Mutating a minibinder against an ATP synthase epsilon chain

The target is the ATP synthase epsilon chain of a Candidatus Aminicenantes bacterium: MRRTDRIHLRVIAPGRFVLDEEVDEVLLPGLDGQIGILPGHRPLILGLGRGELFYRRGEKQNHLSLAGGYATISPREVIVFTDGTEEKKPAAAGD

The starting design is an 87-residue minibinder: SEIERILEELERLEEEVELYKEVVELAEREELKTVLEKLESGELGVPMPYGGFKSKEEIIEFYESLISLAKIHLKGFRERLKEELAQ

The site consists mostly of strands, with nonpolar surface at target I12, F17, I45, Y70 and F81, and a loop at target P14 and G15. The binder meets it with helix 1, helix 3 and a loop at positions 47 to 50. Target residues are always identified as such, and all others are the binder's.

The structures and binding outcomes described here all come from computation, not measurement. Each mutant is made from and compared with the baseline, the best design so far.

Does Y50D+L69K strengthen the binder's hold on the target? Yes, it strengthens predicted binding. In the loop, D50 touches target L44 as the tyrosine did. On helix 3, K69 keeps the leucine's contacts with target G69 and Y70 but leaves target F81. The new charges may suit target R42 and D83 nearby, though neither mutation can be credited alone. Both are carried forward in the new baseline.

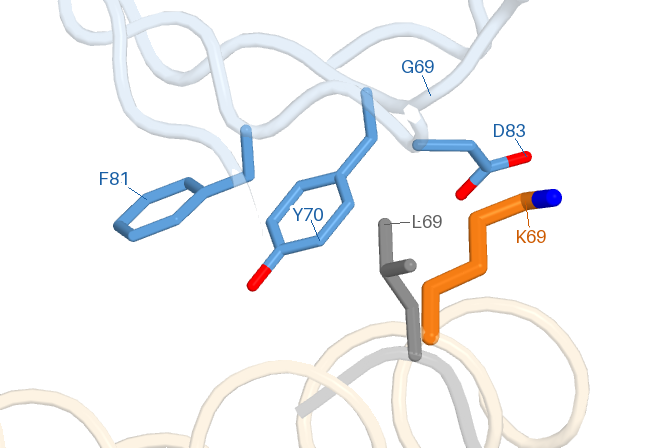
L69K beside target G69, Y70, F81 and D83, with the old side chain gray, the new one orange and target residues blue. The close-ups each come from a single predicted structure, whose polar contacts are dashed; the text counts only contacts that most of the models share.

Would L13M+F62L count as an affinity-maturing change? No, it erodes predicted affinity, and the baseline stands. On helix 1, methionine preserves the contact between position 13 and target F81. On helix 3, F62 rests against target I45, whereas L62 finds no steady partner. The smaller leucine probably cannot fill the ring's space, although L13M may contribute.

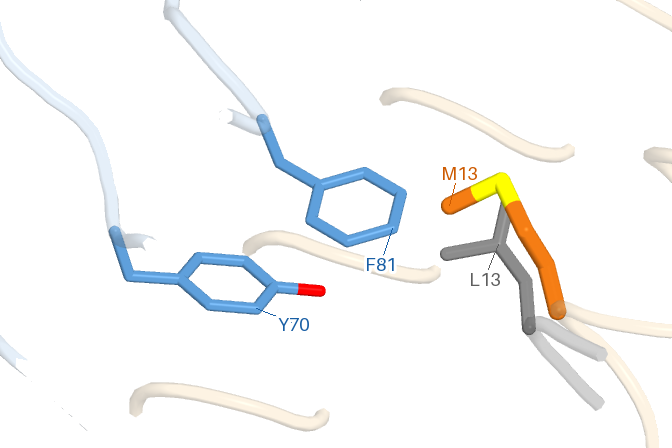
L13M with target Y70 and F81.

What consequence does M48L+F77T have for binding? Predicted binding becomes far weaker. L48 retains the loop's backbone hydrogen bond to target I45. On helix 3, however, F77 covers target I12, G15 and F17, while the short, polar threonine only grazes target G15. R80 also loses its hydrogen bond to that glycine's backbone. The contacts make F77T the likelier cause.

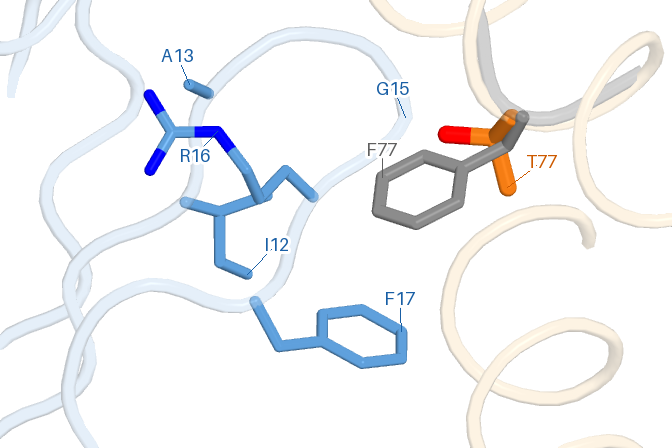
F77T with target I12, A13, G15, R16 and F17.

Could you tell me whether K69Q+I72T improves affinity? No, predicted affinity is steady. Both helix 3 positions keep their partners: glutamine lies against target G69 and Y70, and threonine against target P14. E16 also gains a hydrogen bond to target Y70. Neutral polar side chains seem acceptable here, but without an advantage they are not carried forward.

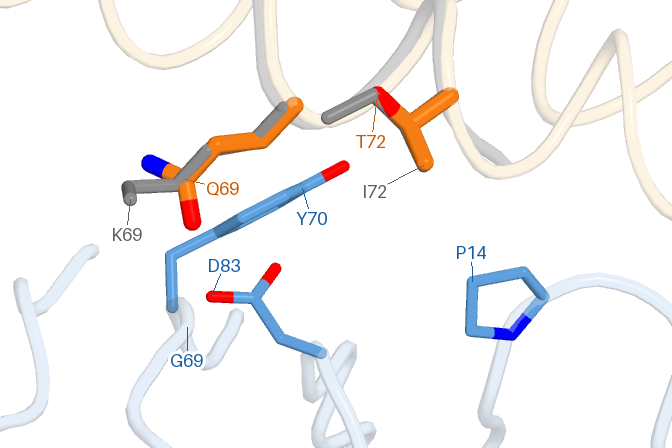
K69Q+I72T with target P14, G69, Y70 and D83.

Does M48L+P49K tighten the binder's grip? No, modelled binding stays roughly where it was. The backbone hydrogen bond from position 48 to target I45 survives, and K49 brushes target L44 and I45 as lightly as proline did. Since M48L is tolerated here, F77T looks more clearly responsible for the earlier large loss.

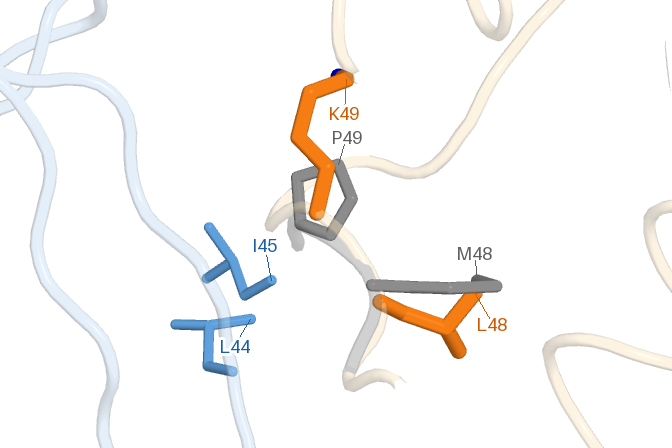
M48L+P49K with target L44 and I45.

Would L26A+L66V be considered affinity maturation? Yes, it matures predicted affinity. Position 26 on helix 1 has no steady target contact before or after, and V66 on helix 3 meets target I45 and Y70 just as leucine did. Smaller side chains might let the helices settle better, but the contacts do not explain the gain. Both mutations join Y50D+L69K in the baseline.

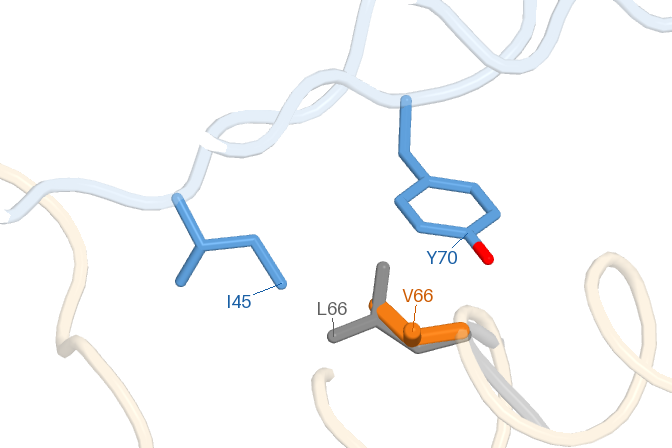
L66V with target I45 and Y70.

What does D50V+G76T do to binding? Predicted binding is essentially unchanged. In this baseline D50 forms a salt bridge with target R42, which valine trades for nonpolar contact with target L44. On helix 3, where G76 hardly reaches the target, threonine meets target P14 and hydrogen bonds to the backbone of target G15. The gains and the loss may cancel, or each may matter little.

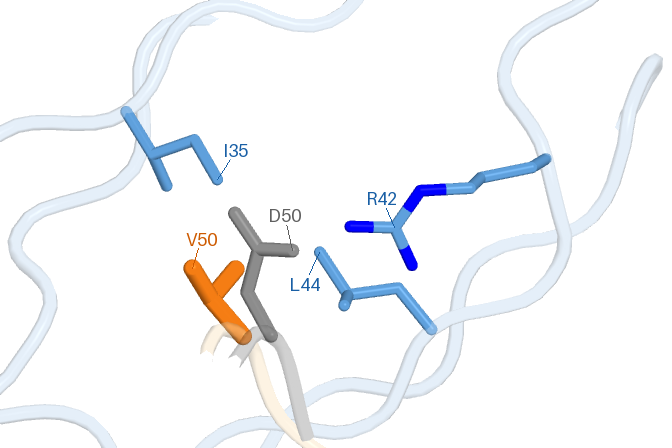
D50V with target I35, R42 and L44.

Can you say whether E9D+R12S improves affinity? No, computed affinity holds steady. On helix 1, the shorter D9 keeps the salt bridge to target R10 but loses target I12 and F17. Serine gives up R12's salt bridge to target E77 and its contact with target I79. It also removes a positive charge close to target R10, which may offset those losses.

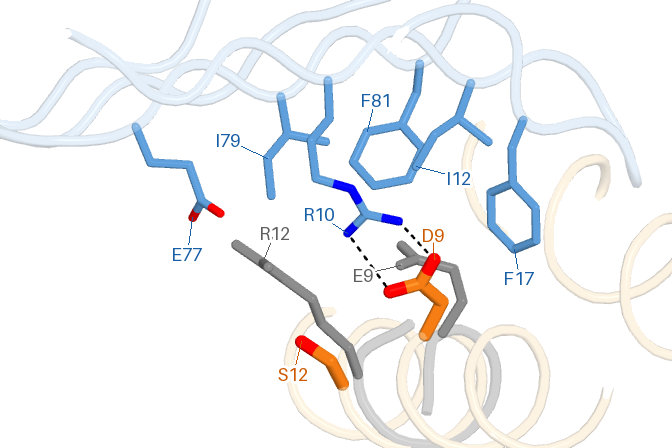
E9D+R12S with target R10, I12, F17, E77, I79 and F81.

Does V23I+M48W strengthen the hold on the target? No, predicted binding gets far weaker. Position 23 on helix 1 has no steady target contact in either form. In this baseline M48 only skims target P43, L44 and I45, whereas tryptophan leans on target R42. The binder shifts and P47 loses target I45, suggesting that the bulky ring does not fit the loop's original placement.

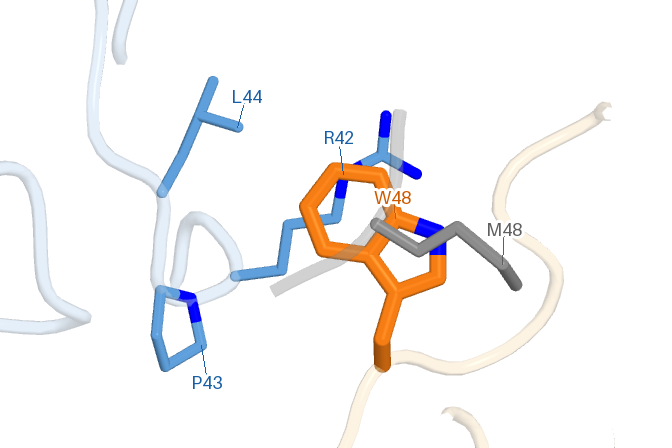
M48W with target R42, P43 and L44, the old binder overlaid on the new pose.

Is K69E+H73F an affinity-maturing change? No, it erodes predicted affinity severely. H73 on helix 3 nestles among target I12, A13, P14 and F81 and hydrogen bonds to the backbone of target T82. Phenylalanine cannot make that bond, and sits against target G69, Y70 and F81 in a shifted pose. Meanwhile E69 loses the salt bridge that K69 makes with target D83 in this baseline, and scarcely reaches target Y70. Either mutation could be costly.

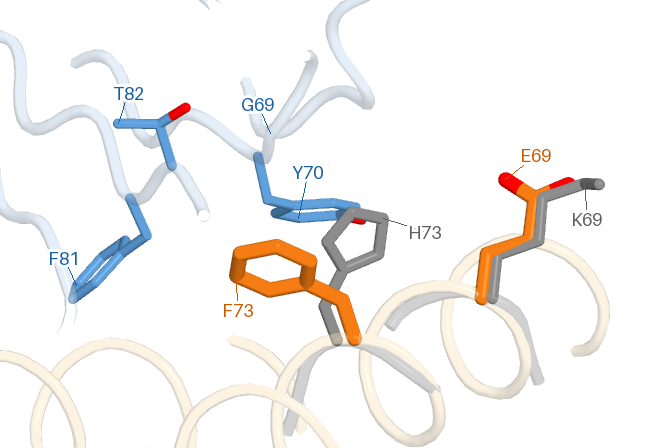
K69E+H73F with target G69, Y70, F81 and T82, the old binder overlaid on the new pose.

What effect does R12I+H73F have on binding? Modelled binding becomes far weaker. Isoleucine keeps position 12 against target I79, without the salt bridge to target E77. F73 again moves to target G69, Y70 and F81, and as the binder shifts, both P47 and F62 lose target I45. This happens with K69 intact, so suspicion falls on H73F.

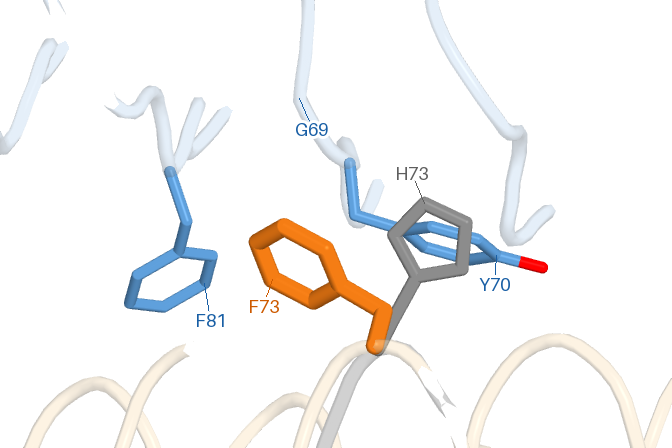
H73F with target G69, Y70 and F81, the old binder overlaid on the new pose.

Could you tell me whether P49V+D50A raises affinity? No, predicted affinity is steady. V49 makes firmer contact with target I45 than proline does, while A50 exchanges the salt bridge to target R42 for contact with target L44. As with D50V, the loop appears able to trade a charge pair for nonpolar contact.

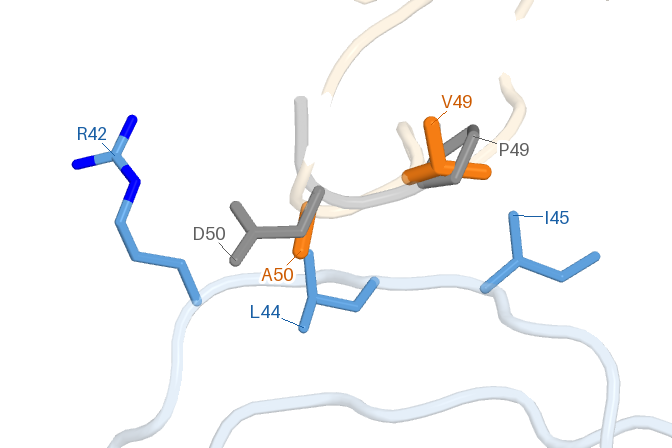
P49V+D50A with target R42, L44 and I45.

Does L10I+G76A make the binder hold on more strongly? No, computed binding stays about the same. Neither leucine nor isoleucine at position 10 of helix 1 has a steady target partner. Alanine adds a methyl group against target P14, which glycine only brushes, but that small addition apparently counts for little.

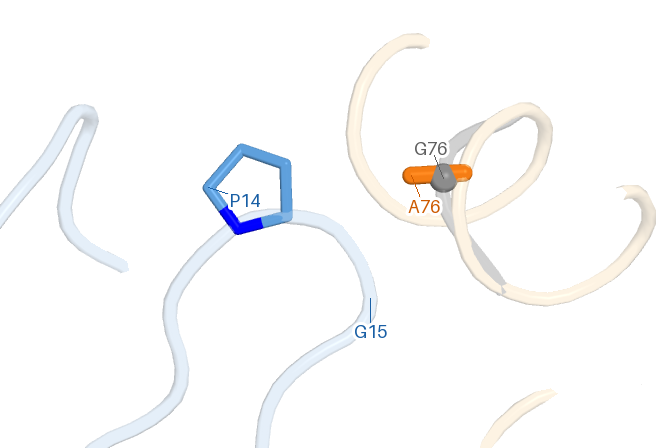
G76A with target P14 and G15.

Would P49V+H73F qualify as affinity maturation? No, predicted affinity erodes sharply. The pose shifts, leaving V49 in faint contact with target R42 rather than target L44 and I45. F73 once more lacks the histidine's bond to target T82 and its contacts with target I12, A13 and P14. P49V is tolerated alongside D50A, and H73F fares badly with three different partners, so losing histidine is very likely the cause.

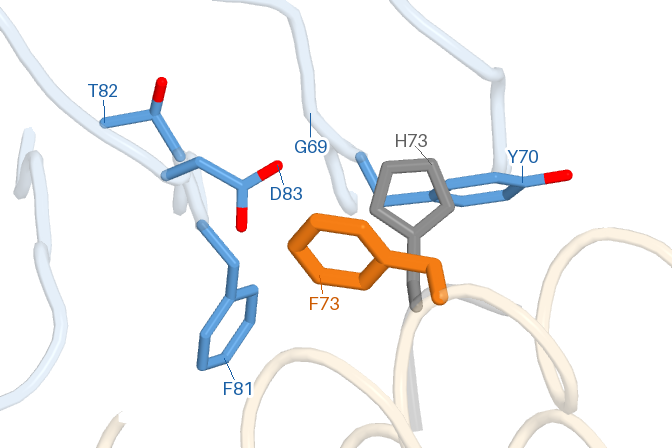
H73F with target G69, Y70, F81, T82 and D83, the old binder overlaid on the new pose.

What consequence does E9W+F77M have for binding? Next to none, as predicted binding is about unchanged. W9 loses the salt bridge to target R10 but spreads across target I12, F17, I79 and F81. M77 loses target I12 yet lies along target G15, R16 and F17. A long nonpolar side chain may replace phenylalanine better than threonine does, although W9 could be masking a cost.

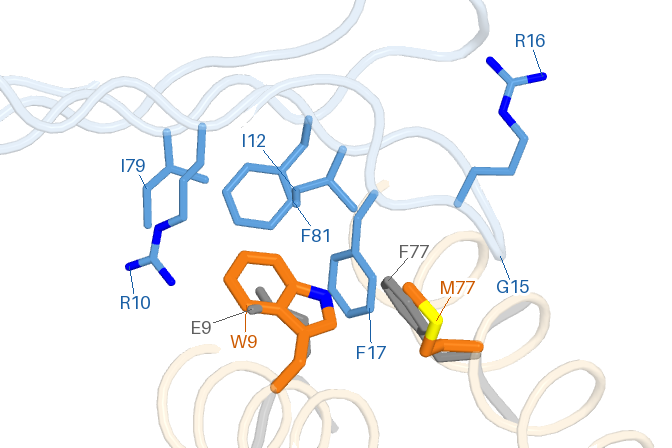
E9W+F77M with target R10, I12, G15, R16, F17, I79 and F81.

May I ask whether Y20F+G76K improves affinity? No, modelled affinity is steady. On helix 1, F20 keeps the tyrosine's contact with target I45, so the hydroxyl seems dispensable. K76 meets target P14 more fully than glycine does, but as with threonine and alanine, no benefit shows.

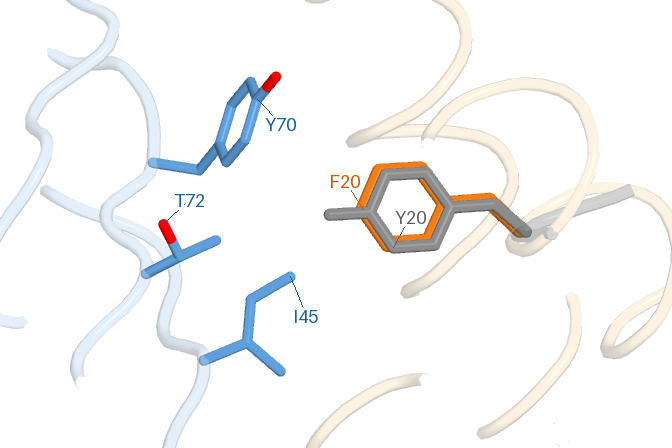
Y20F with target I45, Y70 and T72.

Does F62L+K69Y strengthen the binder's grip? No, predicted binding gets much weaker. F62 presses against target I45 and L46, whereas leucine only grazes target I45 and G47. Y69 touches target G68, G69, Y70 and D83 and hydrogen bonds to the backbone of target G69, but gives up the salt bridge to target D83. Both mutations may contribute, and the tyrosine's broader contact does not rescue the pair.

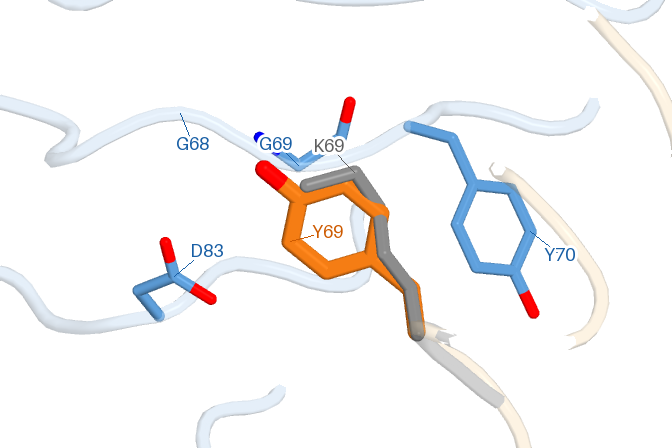
K69Y with target G68, G69, Y70 and D83.

Would R5K+R12H be considered affinity-maturing? No, predicted affinity stays flat. On helix 1, K5 remains against target F17 but loses the arginine's salt bridge to target D20. H12 has no steady target contact, giving up target E77 and I79 along with the likely repulsion from target R10. These charge pairs seem to add little overall.

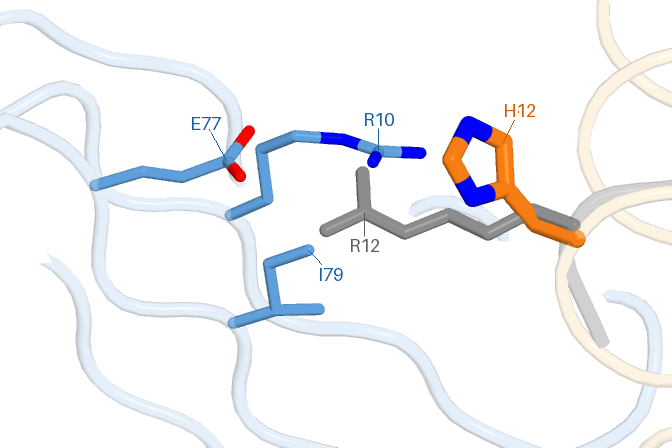
R12H with target R10, E77 and I79.

What happens to binding with Y20K+F62L? Predicted binding becomes far weaker. Two aromatic rings resting on target I45 give way to side chains that hardly reach it. The pose shifts, and helix 1 loses contacts with target I12, F17 and D20. Every mutant containing F62L fares worse, and removing the ring at position 20 as well probably uncovers the same nonpolar patch further.

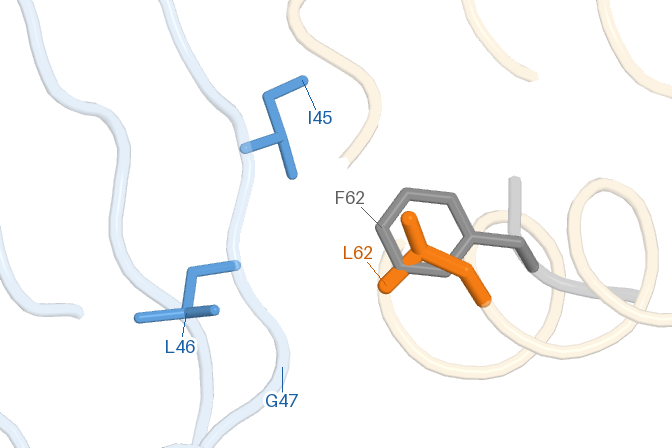
F62L with target I45, L46 and G47, the main target residues shown.

The best design overall carries L26A+Y50D+L66V+L69K. It is predicted to bind far better than the start, with a confidently modelled interface, and its sequence is: SEIERILEELERLEEEVELYKEVVEAAEREELKTVLEKLESGELGVPMPDGGFKSKEEIIEFYESVISKAKIHLKGFRERLKEELAQ

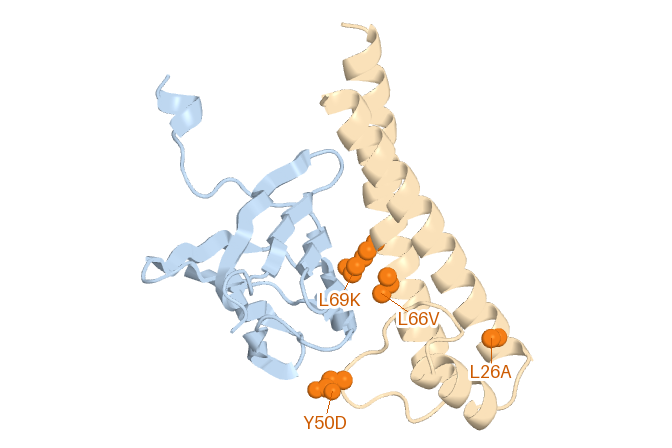
The whole final complex, with the target pale blue, the binder pale orange and side chains that differ from the start as orange spheres.

What does this target want from a binder? The predictions favor an interface carried largely by helix 3, though paired mutations make each assignment an inference. Position 73 favors histidine, which fits beside target I12, A13, P14 and F81 while hydrogen bonding to the backbone of target T82. Position 62 favors phenylalanine over target I45 and L46, probably helped by an aromatic ring at position 20. Position 77 favors a large nonpolar side chain against target G15 and F17, with methionine tolerated alongside E9W.

The predictions also favor the smaller A26 and V66 together, and D50 with K69, which in the final model pair with target R42 and D83 respectively. Neither salt bridge appears essential. Positions 5, 9, 12, 49, 72 and 76 accept the alternatives tried in at least some pairings, without gain. The changes to avoid, by these predictions, are phenylalanine at 73, leucine at 62, a short polar residue at 77 and tryptophan at 48. Lysine at 20 and glutamate or tyrosine at 69 also deserve caution, although each appears only beside another suspect mutation.